Substitutions in a minibinder against an ArnR1-like winged helix-turn-helix protein

An extended strand poses a chemical problem for a binder: its backbone amides and carbonyls need hydrogen-bond partners once water is displaced, and its side chains must be accommodated too. The site on this target, an ArnR1-like winged helix-turn-helix domain-containing protein from Nitrososphaerota, combined such a strand with a helical surface of mixed polar and nonpolar character.

Target sequence: MKNRSEIEIMAAILNAAVSNWEYKTTIMINAGVSHSQLTRYLMTAVDRKLMEYSEITGLYRTAEPGLIFIKKHEEMCRIFPAISDLPEVSHTNNYVVNESLSE

Starting 93-residue minibinder: NLENLEVPLPVTLPVPAEPDDDVMANLTVILTVPVGLFESPELADKVKRKLRRVIERYAKENGVTISEEWIQDLLDFGVHVLVKGYEKWKAAQ

Backbone model:
Amino acid sequence: MKNRSEIEIMAAILNAAVSNWEYKTTIMINAGVSHSQLTRYLMTAVDRKLMEYSEITGLYRTAEPGLIFIKKHEEMCRIFPAISDLPEVSHTNNYVVNESLSE
Amino acid sequence: NLENLEVPLPVTLPVPAEPDDDVMANLTVILTVPVGLFESPELADKVKRKLRRVIERYAKENGVTISEEWIQDLLDFGVHVLVKGYEKWKAAQ
Repeated sequence: MKNRSEIEIMAAILNAAVSNWEYKTTIMINAGVSHSQLTRYLMTAVDRKLMEYSEITGLYRTAEPGLIFIKKHEEMCRIFPAISDLPEVSHTNNYVVNESLSE
Repeated sequence: NLENLEVPLPVTLPVPAEPDDDVMANLTVILTVPVGLFESPELADKVKRKLRRVIERYAKENGVTISEEWIQDLLDFGVHVLVKGYEKWKAAQ
């Protein structure tokens, strides 16, 4: 098992909400992060104004400083490509459960 | 009127195989909801209660702990996906 660097995790999270306001769970899935990573990095991203959070909708969107962060990270990767990106959180077997609401 | 709507709700949960967070399970809860319930102010609460029971059953059966914050995120997302499914179905009528 492997862990991504903190910079790589932040970049993945920021990339997941560039175009649209996104749900926390959507960001978690698209960035391939665990829920504990998501909680820490979202808090940091909002505190440092890399992301915006709407208390009205409960959604996140990457702000302009976050876009700059992504760009600088991409520039660093072109100059010094990591040996290998550490693996993201992987998703295994799909389980299906059937449930009904009543009344 | 008397119709039910089936909506697949994605629920992402920890797996028991490793203590670290490298692997997660995708659980799909296919929720069957009477169409009339989508007009009810109780919809969100009913959905959240059902999903919580499913999540807690999974946690018990698999010996995993799921934080309350994680559970709440899953419940909120489940309601969102369900409502989106209804809106799509309604637009196709």

All structures and effects on binding were computed, not measured. Each variant was made from the reference, the best design up to that point, and its substitutions were carried forward only where stated. Residues belong to the binder unless marked as the target's. In the starting model, the binder's second strand paired with target Y95 to L101, its second helix lay against that strand's side chains, and its third helix met target Y23, K24, T25 and H35.

D20E with V54I left computed binding essentially unchanged. Loop residue D20 had rested against target M1, whereas glutamate found no lasting partner. In the second helix, isoleucine met target E99 as valine had. The loop contact appeared dispensable and the extra carbon at position 54 tolerable.

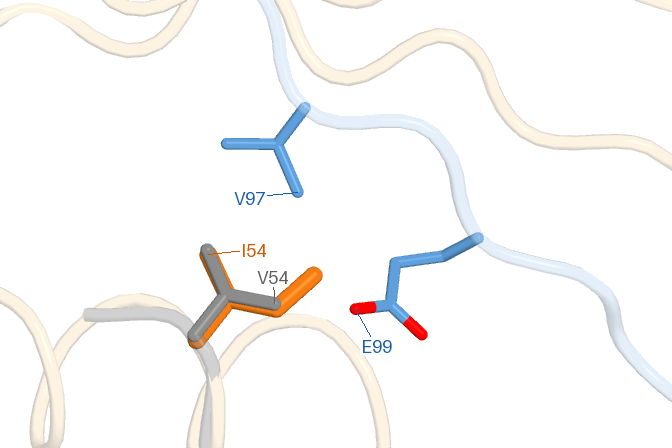
V54I is shown near target V97 and E99, with the old side chain gray, the new one orange and target residues blue. Dashes in these pictures mark polar contacts in a single prediction; the text goes by what most predictions agree on, which may be fewer bonds.

N26R with P34A was strongly disfavored by the calculation. In the second strand, N26 had paired through its backbone with target Y95, and P34 had contacted target L101. The variant could not be placed reliably on the target. A bulky arginine may have disturbed the pairing, but the two effects were not separated.

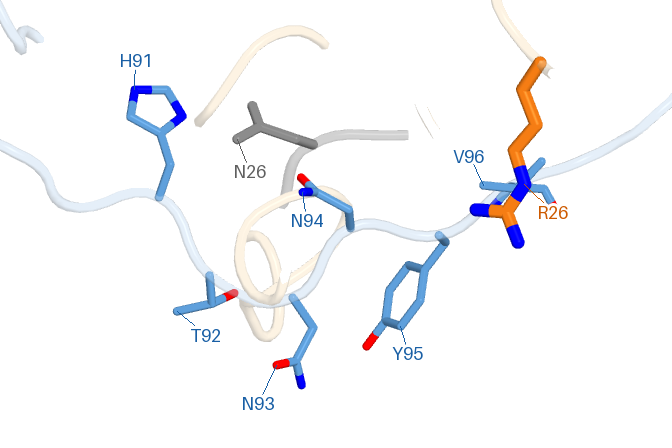
N26R is overlaid on the reference pose beside target H91 to V96.

With K50V and D73Y, computed binding went down sharply. K50 in the second helix had formed a salt bridge with target E99, while D73 in the third had formed one with target K24 and a hydrogen bond with target H35. Neither replacement was charged, so the loss of both ion pairs plausibly explained why no dependable complex was predicted.

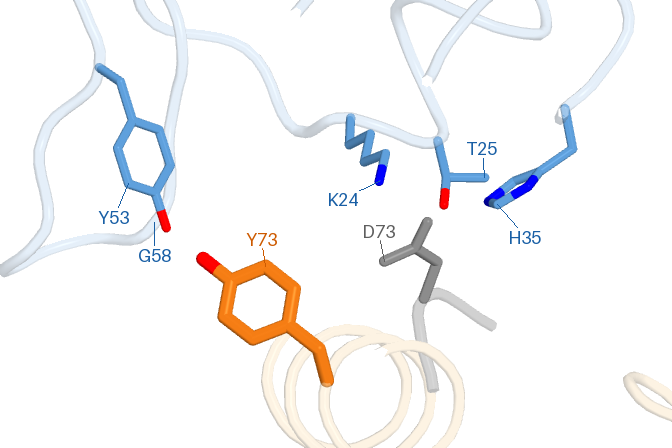
D73Y is overlaid on the reference pose near target K24, T25 and H35.

K60E was computed to be unfavorable. This second-helix lysine had no persistent contact with the target, and the variant's placement was uncertain, so contacts did not explain the result. The charge reversal may have acted on the helix itself or through longer-range electrostatics.

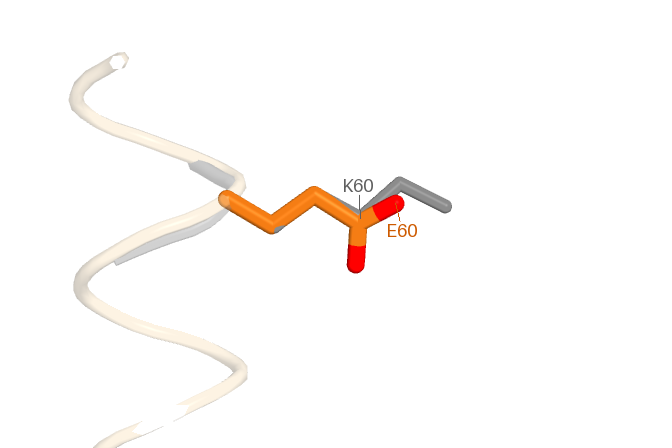
K60E is shown with no target residue close enough to draw.

T65S made no appreciable difference to computed binding. Neither residue engaged the target steadily from this loop position, and the exchange kept the hydroxyl while removing only a methyl group.

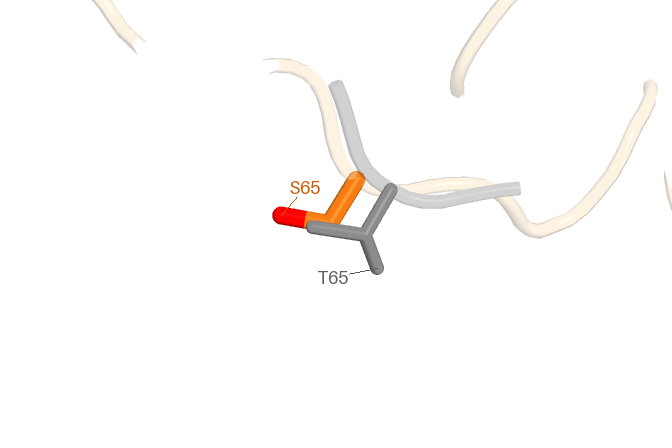
T65S is shown with no target residue in range.

The calculation disfavored D21Q with Y58F. Loop residue D21 had lacked a stable partner, while Y58 in the second helix had lain against target Y95. Phenylalanine kept the ring but lost the hydroxyl, and glutamine removed a charge. Without a reliable model of the complex, either could have been responsible.

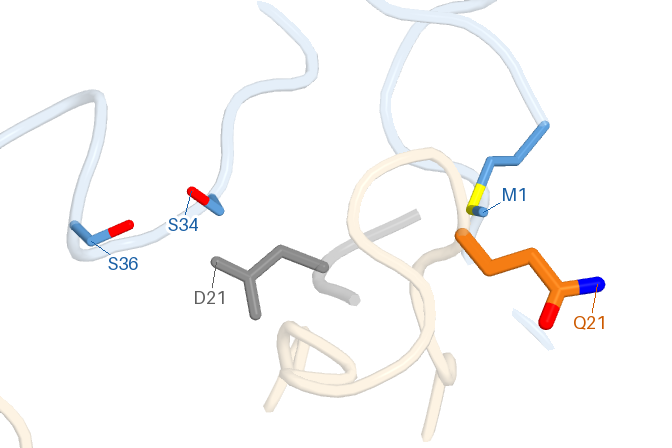
D21Q is overlaid on the reference pose near target M1, S34 and S36.

Computed binding went down with I30F and K50R. I30 had touched target V96 while its backbone paired with target V97 and E99. K50, besides its salt bridge, had donated a hydrogen bond to the backbone of target S100. The new geometry was uncertain, but both replacements were larger residues of similar chemistry, suggesting that shape mattered at one site or both.

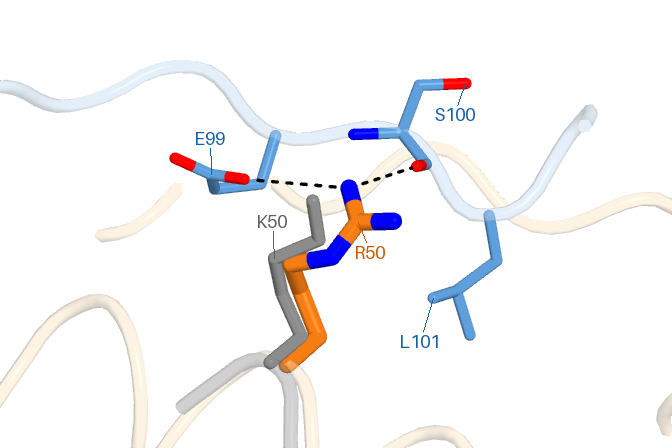
K50R is shown beside target E99, S100 and L101.

T12A with L31F was computed to be unfavorable. T12 in the first strand had contacted target M28, and L31 in the second had met target E99 and L101. Alanine may have left a gap, or the rigid phenyl ring may have fitted poorly, although no trustworthy placement was available to distinguish these explanations.

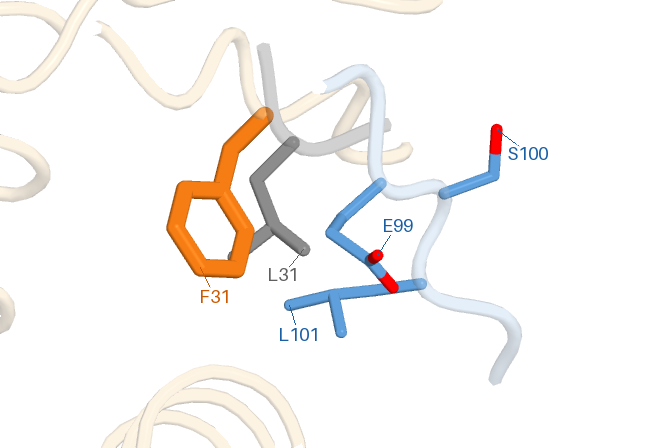
L31F is shown alongside target E99, S100 and L101.

V23S was favored by the calculation and became the reference. The loop valine had only grazed target S90, and serine made no lasting contact. Elsewhere, P14 in the first strand settled against target T25, M28 and I29, while L31 lost contact with target E99 and L101. Local contacts did not explain the gain, which may have reflected a shift in how the binder sat.

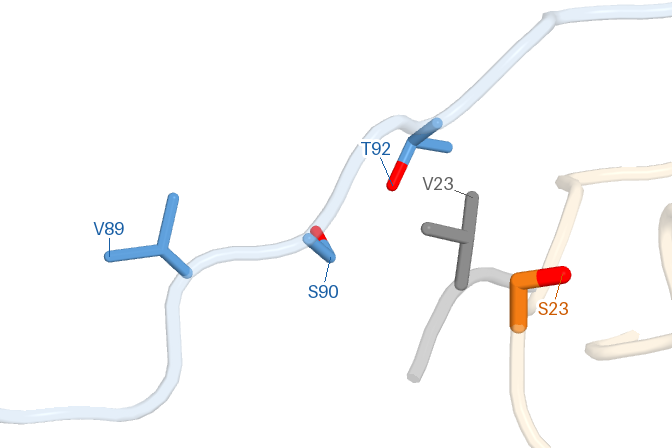
V23S is shown near target V89, S90 and T92.

E6K was computed to be about neutral and was not retained. The first-strand glutamate had formed a hydrogen bond with target S102, whereas lysine only brushed target L101. I30 also lost contact with target N98. New hydrogen bonds from K46 to the backbone of target S102 and E103, and a contact between P34 and target E103, may have compensated.

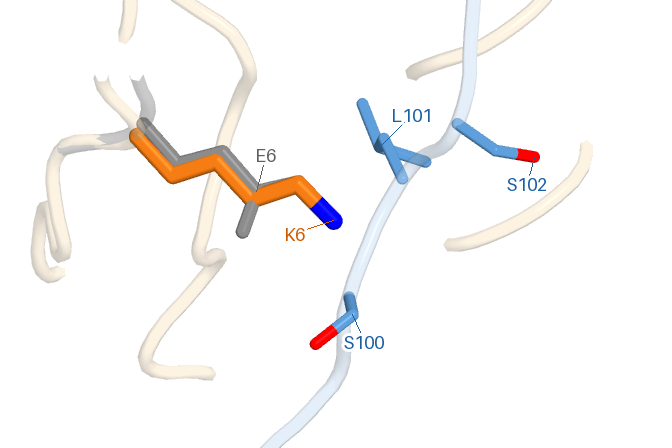
E6K is shown near target S100, L101 and S102.

With M24H and F77Y, computed binding went up markedly, and both were carried forward. In the reference, M24 had only skimmed target M28 and H91 to N93. Histidine nestled against target M28, V89 and H91 and formed backbone hydrogen bonds with target S90 and T92, extending the pairing of the second strand. In the third helix, Y77 kept the contacts of F77 with target Y23, T25 and I29. The contacts pointed to position 24, although this variant alone could not apportion the gain.

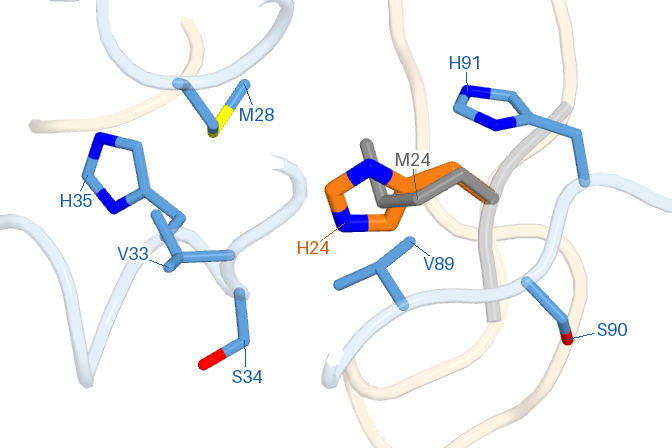
M24H is shown among target M28, V89, S90 and H91.

S23V with D76P was computed to be highly unfavorable. S23 had made only glancing contact with target V89, S90 and T92, as had D76 with target Y23, yet the variant had no well-defined bound position. Proline lacks an amide hydrogen and may have distorted the third helix between D73 and Y77, both of which faced the target.

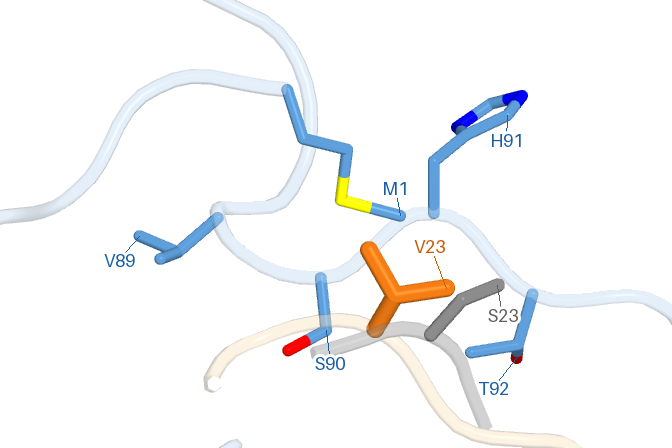
S23V is shown near target M1 and V89 to T92.

N26S with D76E sent computed binding down. Serine preserved the backbone pairing with target N93 and Y95 but lost the hydrogen bond from asparagine to target N94, probably through its shorter reach. Position 76 remained at the margin of target Y23. The missing bond was the likelier cause, though it was not tested alone.

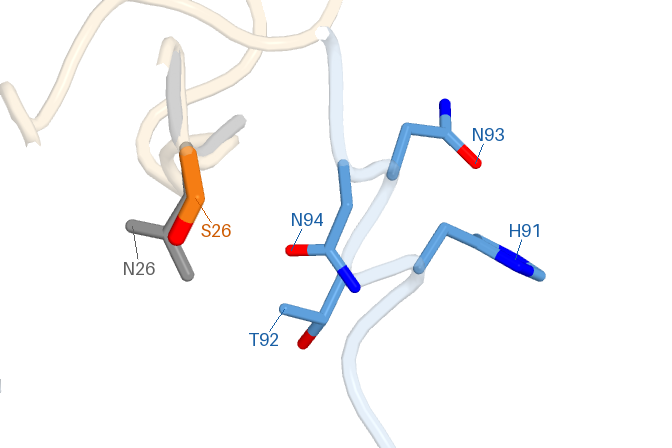
N26S is shown beside target H91 to N94.

The calculation favored S23V with P34R, and this variant became the reference. The restored valine rested on target T92, which serine had scarcely reached, while arginine gave up the proline's contact with target L101. K46 gained contact with target L101, and A25 lost contact with target N93. Since serine had earlier been preferred at position 23, the gain may have come from R34 or from valine suiting its new neighbor, H24. The result also pointed to D76P as the liability in the previous S23V variant.

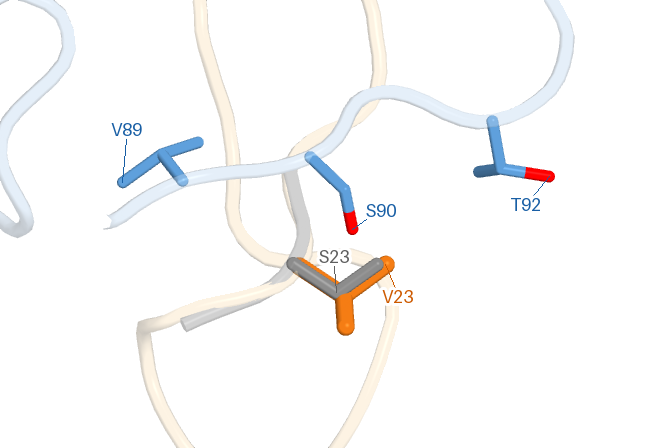
S23V is shown with target V89, S90 and T92.

With D73A, computed binding went down steeply. Alanine could supply neither the salt bridge to target K24 nor the side-chain hydrogen bond to target H35, and the binder could no longer be positioned with confidence. This single substitution indicated that the carboxylate anchored the third helix, consistent with the earlier variant containing D73Y.

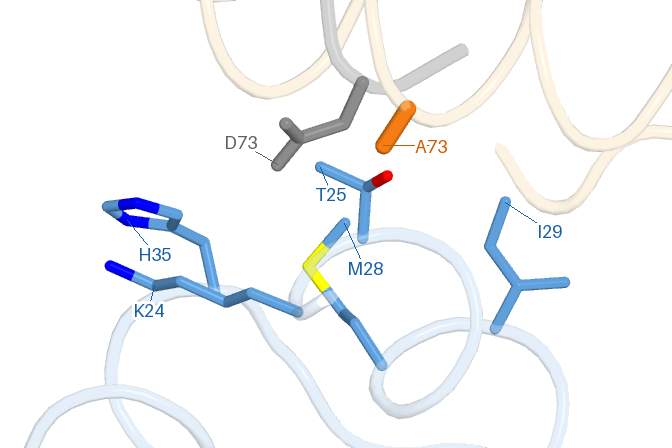
D73A is shown near target K24, T25 and H35.

H24M was strongly disfavored by the calculation. Methionine kept the backbone bonds to target S90 and T92 and the contacts with target V89 and H91, but lost target M28. Hydrogen bonds from D21 to target S36 and from D22 to target S90 also disappeared, although A25 regained target N93. This reversal isolated the contribution of histidine, whose compact ring may have bridged the target's helix and loop while organizing the adjacent binder loop.

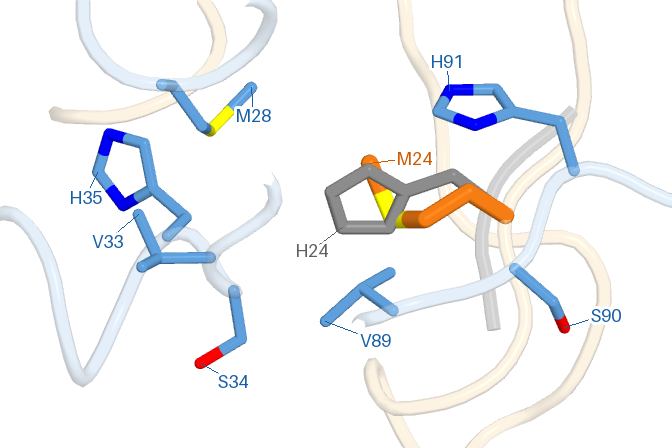
H24M is shown amid target M28, V89, S90 and H91.

T32L with K46L was computed to be very unfavorable. T32 had paired through its backbone with target E99 and L101, and K46 in the second helix had lain against target L101. No reliable complex emerged. Losing a strand-favoring, beta-branched threonine may have loosened this end of the pairing, though replacing the lysine could also have contributed.

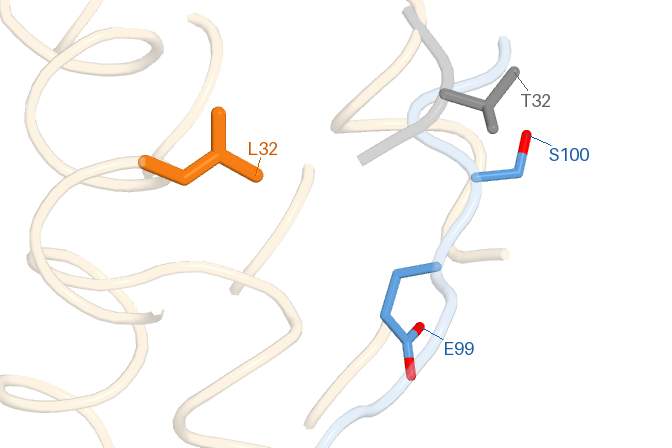
T32L is overlaid on the reference pose beside target E99 and S100.

Computed binding went far down with A25G and L27I. A25 had contacted target Y95, while L27 had only lightly touched target Y95 and V97. The variant's position was poorly defined. Glycine removed a contacting methyl group and probably made the second strand more flexible, but an effect of the altered branching at position 27 could not be excluded.

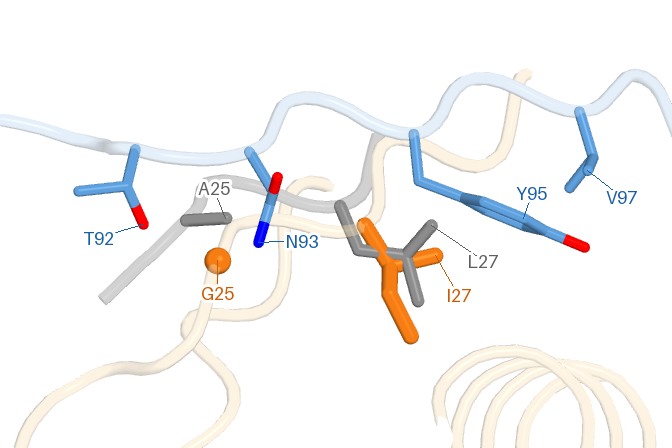
A25G and L27I are shown along target T92, N93, Y95 and V97.

D22V with N26Y was heavily disfavored by the calculation. D22 and N26 had formed backbone hydrogen bonds with target S90 and Y95, respectively, and N26 had also bonded to target N94. No convincing bound arrangement was found. Arginine, serine and tyrosine at position 26 had each accompanied a decline, suggesting a preference for asparagine, although each came with a second substitution.

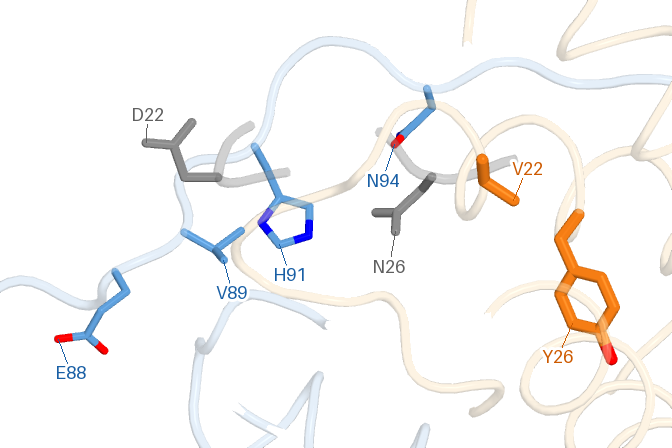
N26Y and D22V are overlaid on the reference pose near target E88, V89, H91 and N94.

The best design overall carried M24H, P34R and F77Y, with position 23 returned to valine. Its computed binding was far above that of the starting design, and its interface was predicted with confidence.

Final sequence: NLENLEVPLPVTLPVPAEPDDDVHANLTVILTVRVGLFESPELADKVKRKLRRVIERYAKENGVTISEEWIQDLLDYGVHVLVKGYEKWKAAQ

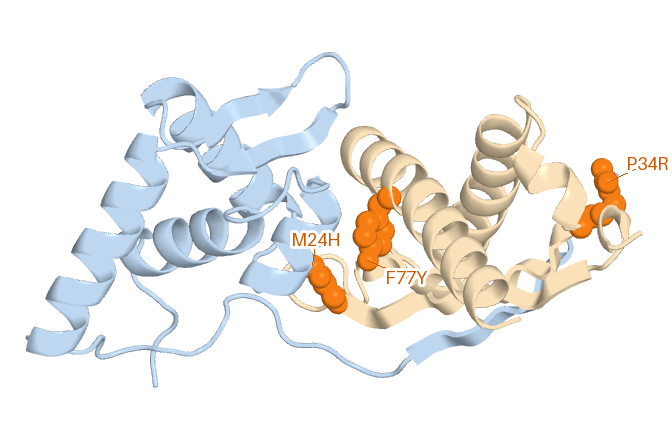
The final complex is shown with the target pale blue, the binder pale orange and the side chains that differ from the start as orange spheres.

For this target, the predictions favored a binder whose backbone, from D22 to T32, paired along target S90 to L101. The clearest side-chain preferences were histidine at position 24, reaching target M28, V89 and H91, and aspartate at position 73, facing target K24 and H35. Paired substitutions gave more tentative support to asparagine at 26 for target N94, lysine at 50 for target E99, alanine at 25, and beta-branched residues at 30 and 32. In the final model, R57 and E69 added salt bridges to target E99 and K24, respectively, while the rings of P14, W70 and Y77 covered the helical surface. The predictions argued against removing the charge at 73 or reversing it at 60 and, less directly, against glycine or added bulk in the pairing strand and proline in the third helix.